Designing a nanobody against a DUF982 domain-containing protein

The starting design is a nanobody that sits with all three CDR loops against a largely helical face of its target, a DUF982 domain-containing protein from Rhizobiaceae. All structures and binding outcomes here are computed predictions, not laboratory measurements.

Target sequence: MKLTRWTEPVEVNFDTTNKNVIAGPFDALALLTEDWPHTRGLNFVRARSACRAALDGRKSPEEARKCFEDAVSEARRQKPH

Starting nanobody: EVQLVESGGGVVQPGRSLRLSCAASGFISNVLFMSWVRQAPGKGLEWIGDIGPDGDTDYNPSLKSLVTISRDDSTNTLYLQMNSLRAEDTAIYYCAKFYISGGRPAILWGKGTLVTVSS

Numbering runs sequentially along each chain, and residues are the nanobody's unless marked as the target's. In CDR1, L32 and F33 cover target F26, L29, T33 and R52. In CDR2, D50, D54, D56 and D58 form salt bridges among target R40, R48, R52 and R58, while framework W47 leans on target R58. CDR3 lays nonpolar side chains over target M1, L3 and F26. Each round modifies the reference, the best design so far.

Round 1 makes F33E and I100R, which are predicted to weaken binding greatly. F33 lies against target L29 and R52, and I100 against target F26. The variant has no reliable placement, plausibly because both substitutions put charge against nonpolar surface.

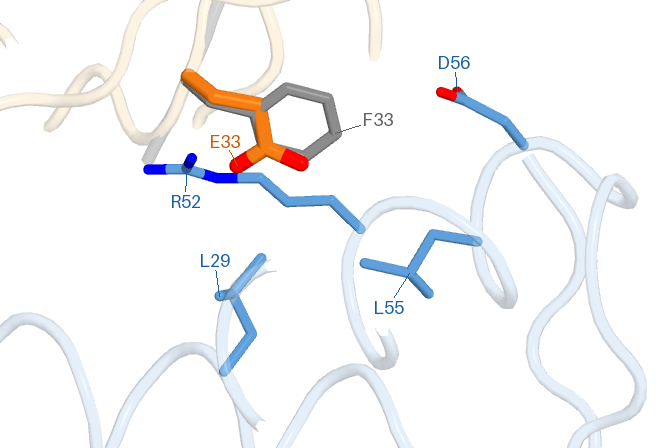
F33E on the reference pose, with the old side chain gray, the new one orange and target L29, R52, L55 and D56 blue. Each close-up shows one of several predicted models, with close polar atoms joined by dashes; the text counts only contacts that most of the models share.

Round 2 pairs Y99W with P105F, and predicted binding is severely impaired. Y99 has no lasting contact, whereas P105 nestles among target M1, L3 and F26. Larger rings may crowd the site or reshape CDR3, but the modelled complex is too uncertain to tell.

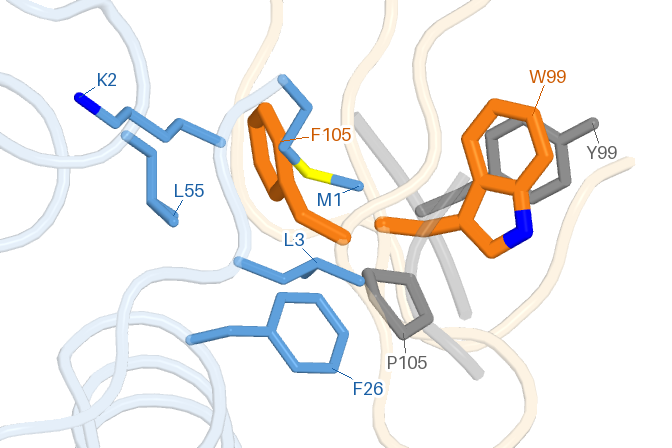
P105F and Y99W on the reference pose, with target M1, L3 and F26.

In round 3, P105V, A106I and I107T are predicted to weaken binding sharply. All three original residues touch target M1, although A106 only grazes it. Three consecutive beta-branched residues might distort the loop, and no dependable pose emerges.

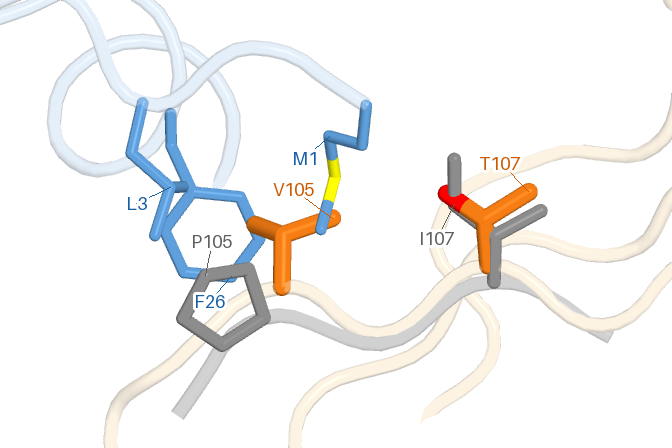
P105V and I107T on the reference pose, beside target M1, L3 and F26.

Round 4 tries F33N and D54G, a pair predicted to impair binding heavily. It removes both the ring against target L29 and R52 and the charge paired with target R40. Either loss could explain why the nanobody no longer docks convincingly.

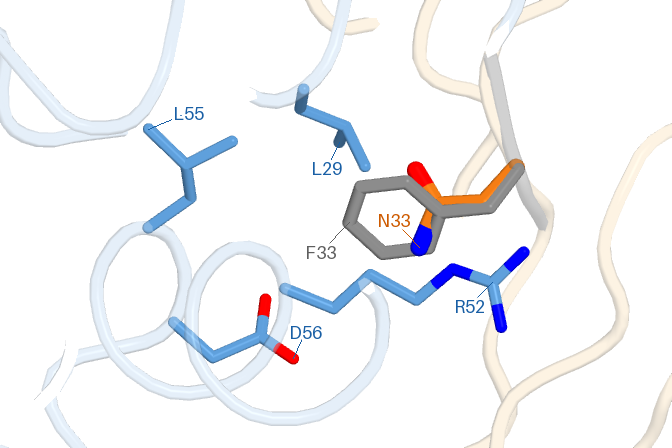
F33N on the reference pose, near target L29 and R52.

With F33D, D50Q and D56E, round 5 is predicted to weaken binding greatly. Neutralizing D50 should ease repulsion from target D56, but forfeits a salt bridge to target R58. D56E lengthens the acid that meets target R48 and R52, and position 33 again loses its ring. The new contacts are uncertain.

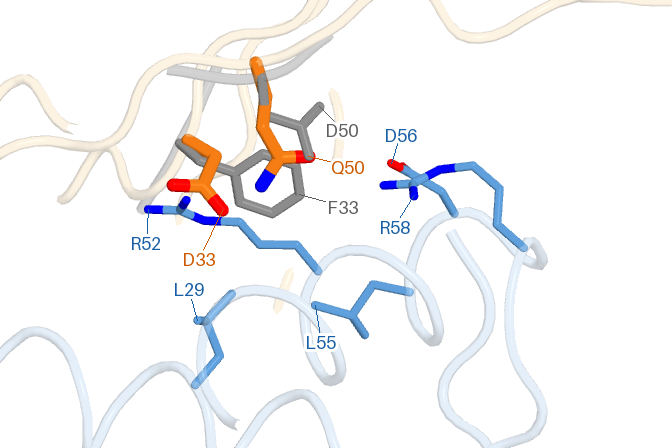
F33D and D50Q on the reference pose, with target L29, R52, D56 and R58.

Round 6 combines N30S, G52L and F98L, and predicted binding is much weaker. N30 and G52 only brush target E34 and R52 respectively, while F98 rests on target M1. Leucine may be too bulky in glycine's place, though there is no trustworthy pose to show it.

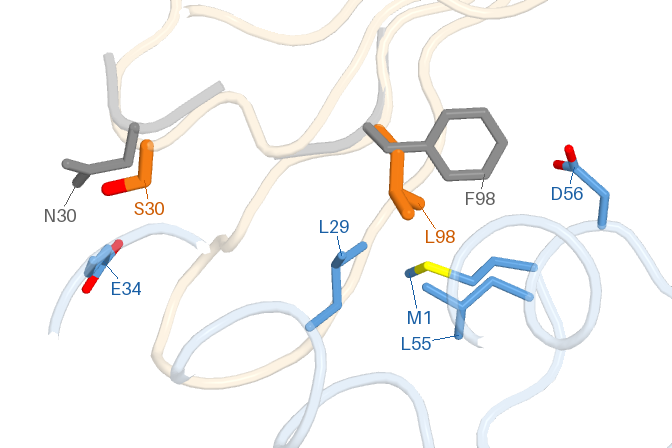
F98L and N30S on the reference pose, with target M1 and E34.

A106D and I107D, in round 7, are predicted to impair binding severely. Two nonpolar residues beside target M1 become acids, and the nanobody finds no clear seat. Methionine probably offers little to repay the cost of stripping water from these charges.

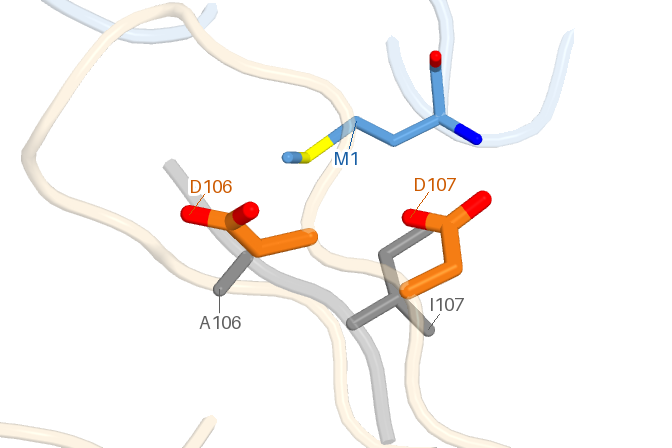
I107D and A106D on the reference pose, beside target M1.

Round 8 introduces D54F and I107A, which are predicted to strengthen binding. Position 54 trades its salt bridge with target R40 for packing against target T33, R40, F44 and R48, while A107 lets go of target M1. Elsewhere, the L32 backbone gains a hydrogen bond to target R48, and D50 a salt bridge to target R52. The ring is the likelier contributor, since arginines offer flat surfaces as well as charge, but neither substitution is tested alone. Both enter the reference.

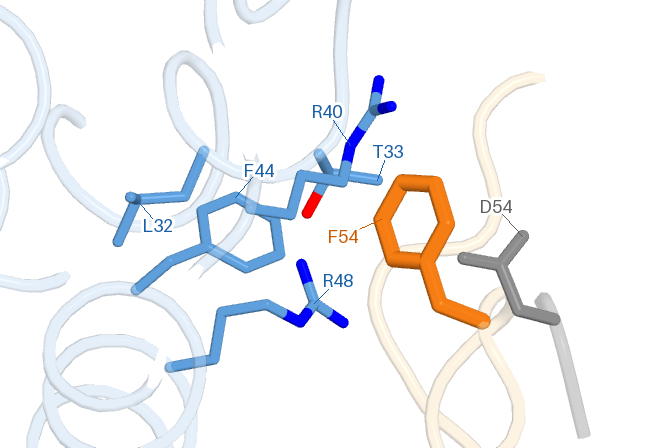
D54F among target T33, R40, F44 and R48.

Round 9 makes F33W, G52D and F54D, and is predicted to weaken binding substantially. It enlarges the ring on target L29 and R52, adds an acid near target R48 and R52, and removes the F54 packing. Without a credible pose, contacts cannot separate these effects.

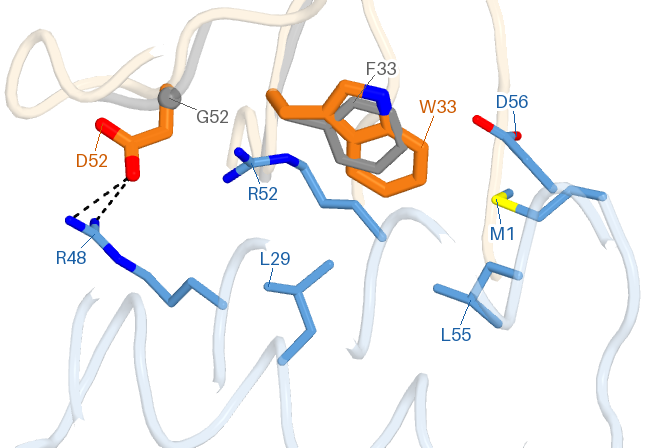
F33W and G52D with target L29, R48, R52 and L55.

Round 10 applies only G52D and F54D, and predicted binding is again greatly impaired. D52 forms salt bridges with target R48 and R52, and D54 with target R40 and R48. However, the nanobody shifts, L32 loses its hydrogen bond to target R48, and D56 loses its packing on target R48 and its salt bridge to target R52. The new charge pairs apparently cannot replace the ring and the contacts around it.

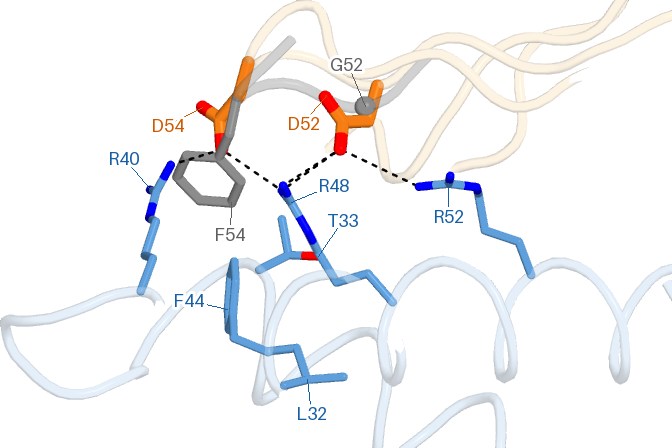
F54D and G52D with target R40, F44, R48 and R52.

In round 11, D58S and G103Y are predicted to weaken binding markedly. D58 hydrogen-bonds to target S49, which a shorter serine may not reach, and G103 skims target F26, where tyrosine may not fit. The resulting arrangement is too doubtful to confirm either idea.

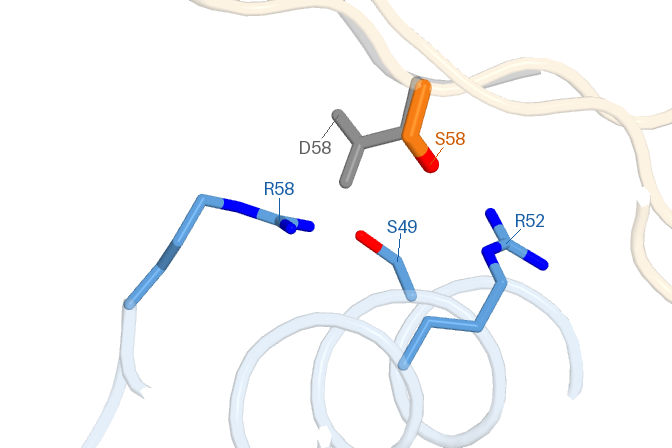
D58S on the reference pose, near target S49, R52 and R58.

Round 12 brings L32M and D56Q, with a large predicted weakening and no settled pose. The leucine on target F26, L29 and T33 becomes a more flexible methionine, and glutamine cannot keep the salt bridges of D56 to target R48 and R52. Either could be responsible.

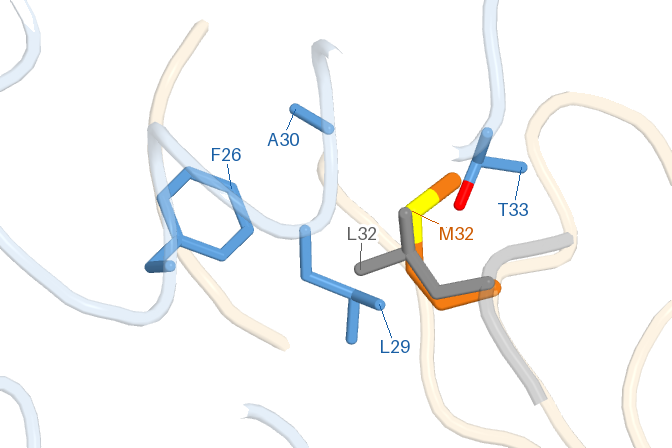
L32M on the reference pose, facing target F26, L29, A30 and T33.

N30H and P105L, in round 13, are predicted to improve binding. Where asparagine hardly reaches target E34, histidine lies against it and forms a hydrogen bond. L105 keeps proline's contact with target F26 but not those with target M1 and L3, and D58 loses its hydrogen bond to target S49. The histidine contact may outweigh these losses, or leucine may simply suit target F26. This variant becomes the reference.

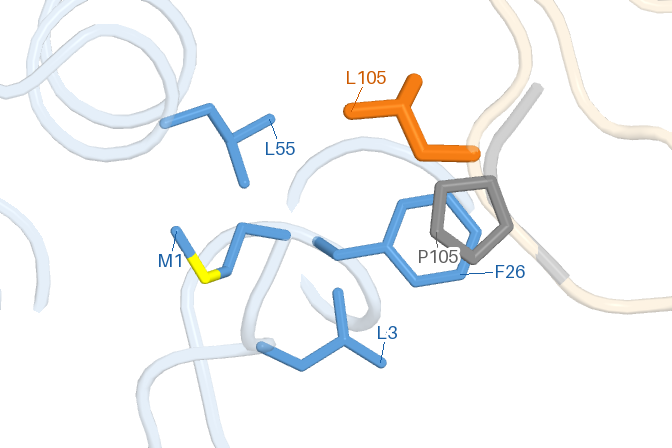
P105L with target M1, L3 and F26.

Round 14 tests F54E and R104W, which are predicted to impair binding greatly. R104 is only in glancing contact with target F26, whereas F54 spans target T33, R40, F44 and R48. Losing that ring seems the likelier cause, although the variant cannot be placed reliably.

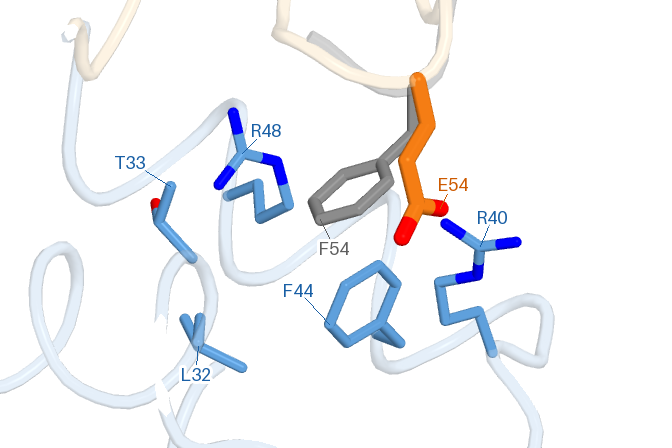
F54E on the reference pose, among target T33, R40, F44 and R48.

Round 15 combines F33W, F54D and A107I, and predicted binding weakens sharply. Isoleucine could in principle regain target M1, and tryptophan could still cover target L29, but no convincing complex forms. As in rounds 9 and 10, suspicion falls on the loss of F54.

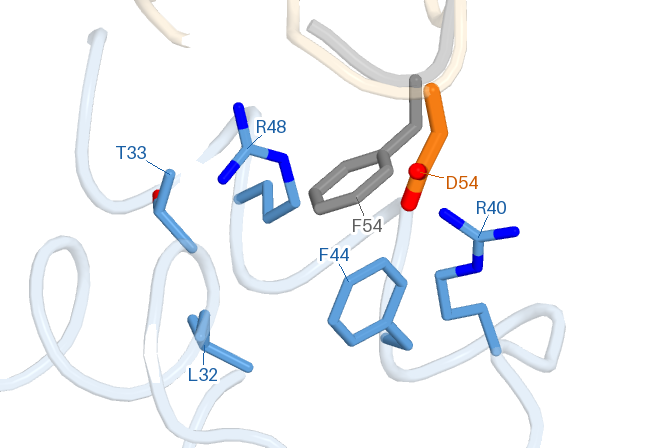
F54D on the reference pose, with target T33, R40, F44 and R48.

Round 16 restores two starting residues through F54D and L105P, and is predicted to impair binding heavily. The ring on target F44 and the leucine on target F26 are gone, and the pose becomes uncertain. The starting design tolerates both restored residues, so their effect probably depends on positions 30 and 107, which have since changed.

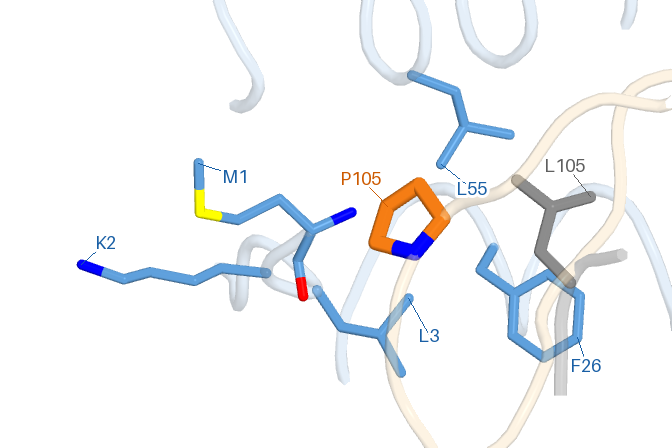
L105P on the reference pose, near target M1, L3 and F26.

In round 17, F33W, M34T and G52D are predicted to strengthen binding greatly. W33 keeps target L29 and R52 and extends to target L55. D52 turns glycine's faint contact with target R48 and R52 into salt bridges, while T34 has no stable contact to explain any contribution. D58 regains its bonds to target S49 and R52, though the L32 hydrogen bond goes, as does the packing of D50 on target R52 and of F54 on target R40. Every earlier appearance of F33W or G52D comes with F54D, which suggests that they need F54 in place. All three substitutions join the reference.

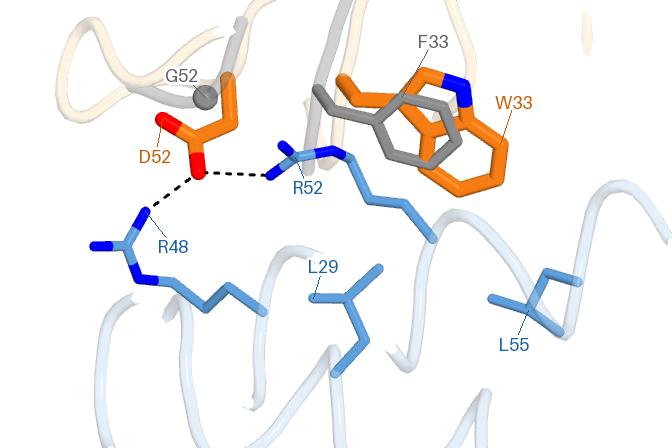
F33W and G52D beside target L29, R48, R52 and L55.

Round 18 makes D52W and F54Q, and predicted binding is far weaker. W52 presses against target L29, R48 and R52 but cannot form salt bridges. Q54 hydrogen-bonds to target R40 but abandons target T33, F44 and R48. Although S35 gains a hydrogen bond to target R52, the salt bridges from D50 to target R58 and from D58 to target R52 break. The site seems to prefer the acid at 52 and the ring at 54.

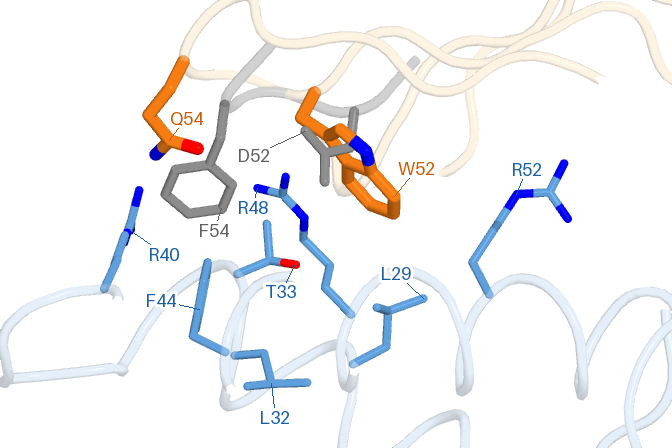
D52W and F54Q with target L29, R40, F44, R48 and R52.

The best design is that of round 17, which carries N30H, F33W, M34T, G52D, D54F, P105L and I107A and is predicted to bind far more strongly than the start.

Final nanobody: EVQLVESGGGVVQPGRSLRLSCAASGFISHVLWTSWVRQAPGKGLEWIGDIDPFGDTDYNPSLKSLVTISRDDSTNTLYLQMNSLRAEDTAIYYCAKFYISGGRLAALWGKGTLVTVSS

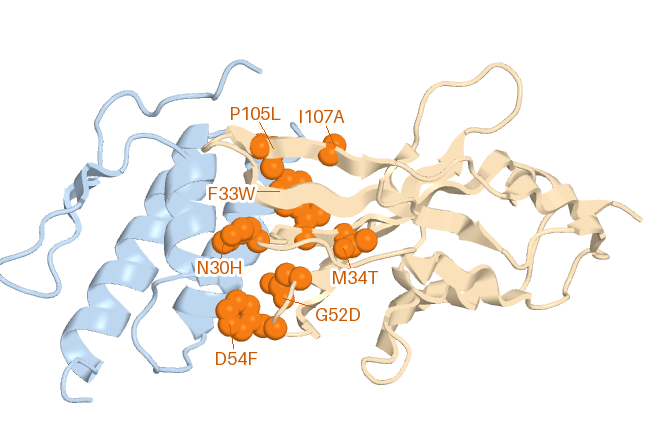
The final complex, with the target pale blue, the nanobody pale orange and the substituted side chains as orange spheres.

Against this target, the predictions favor aromatic residues at 33 and 54: tryptophan across target L29, R52 and L55, and phenylalanine against target T33, F44 and R48. Around them they favor aspartates at 50, 52, 56 and 58 for target R48, R52 and R58, aliphatic side chains at 32, 100 and 105 for target F26, and histidine at 30 for target E34. They disfavor small polar or acidic residues at 33, bulk at 52, acids beside target M1, and giving up F54, even for salt bridges. Because the substitutions come in groups, each of these preferences is an inference from combinations.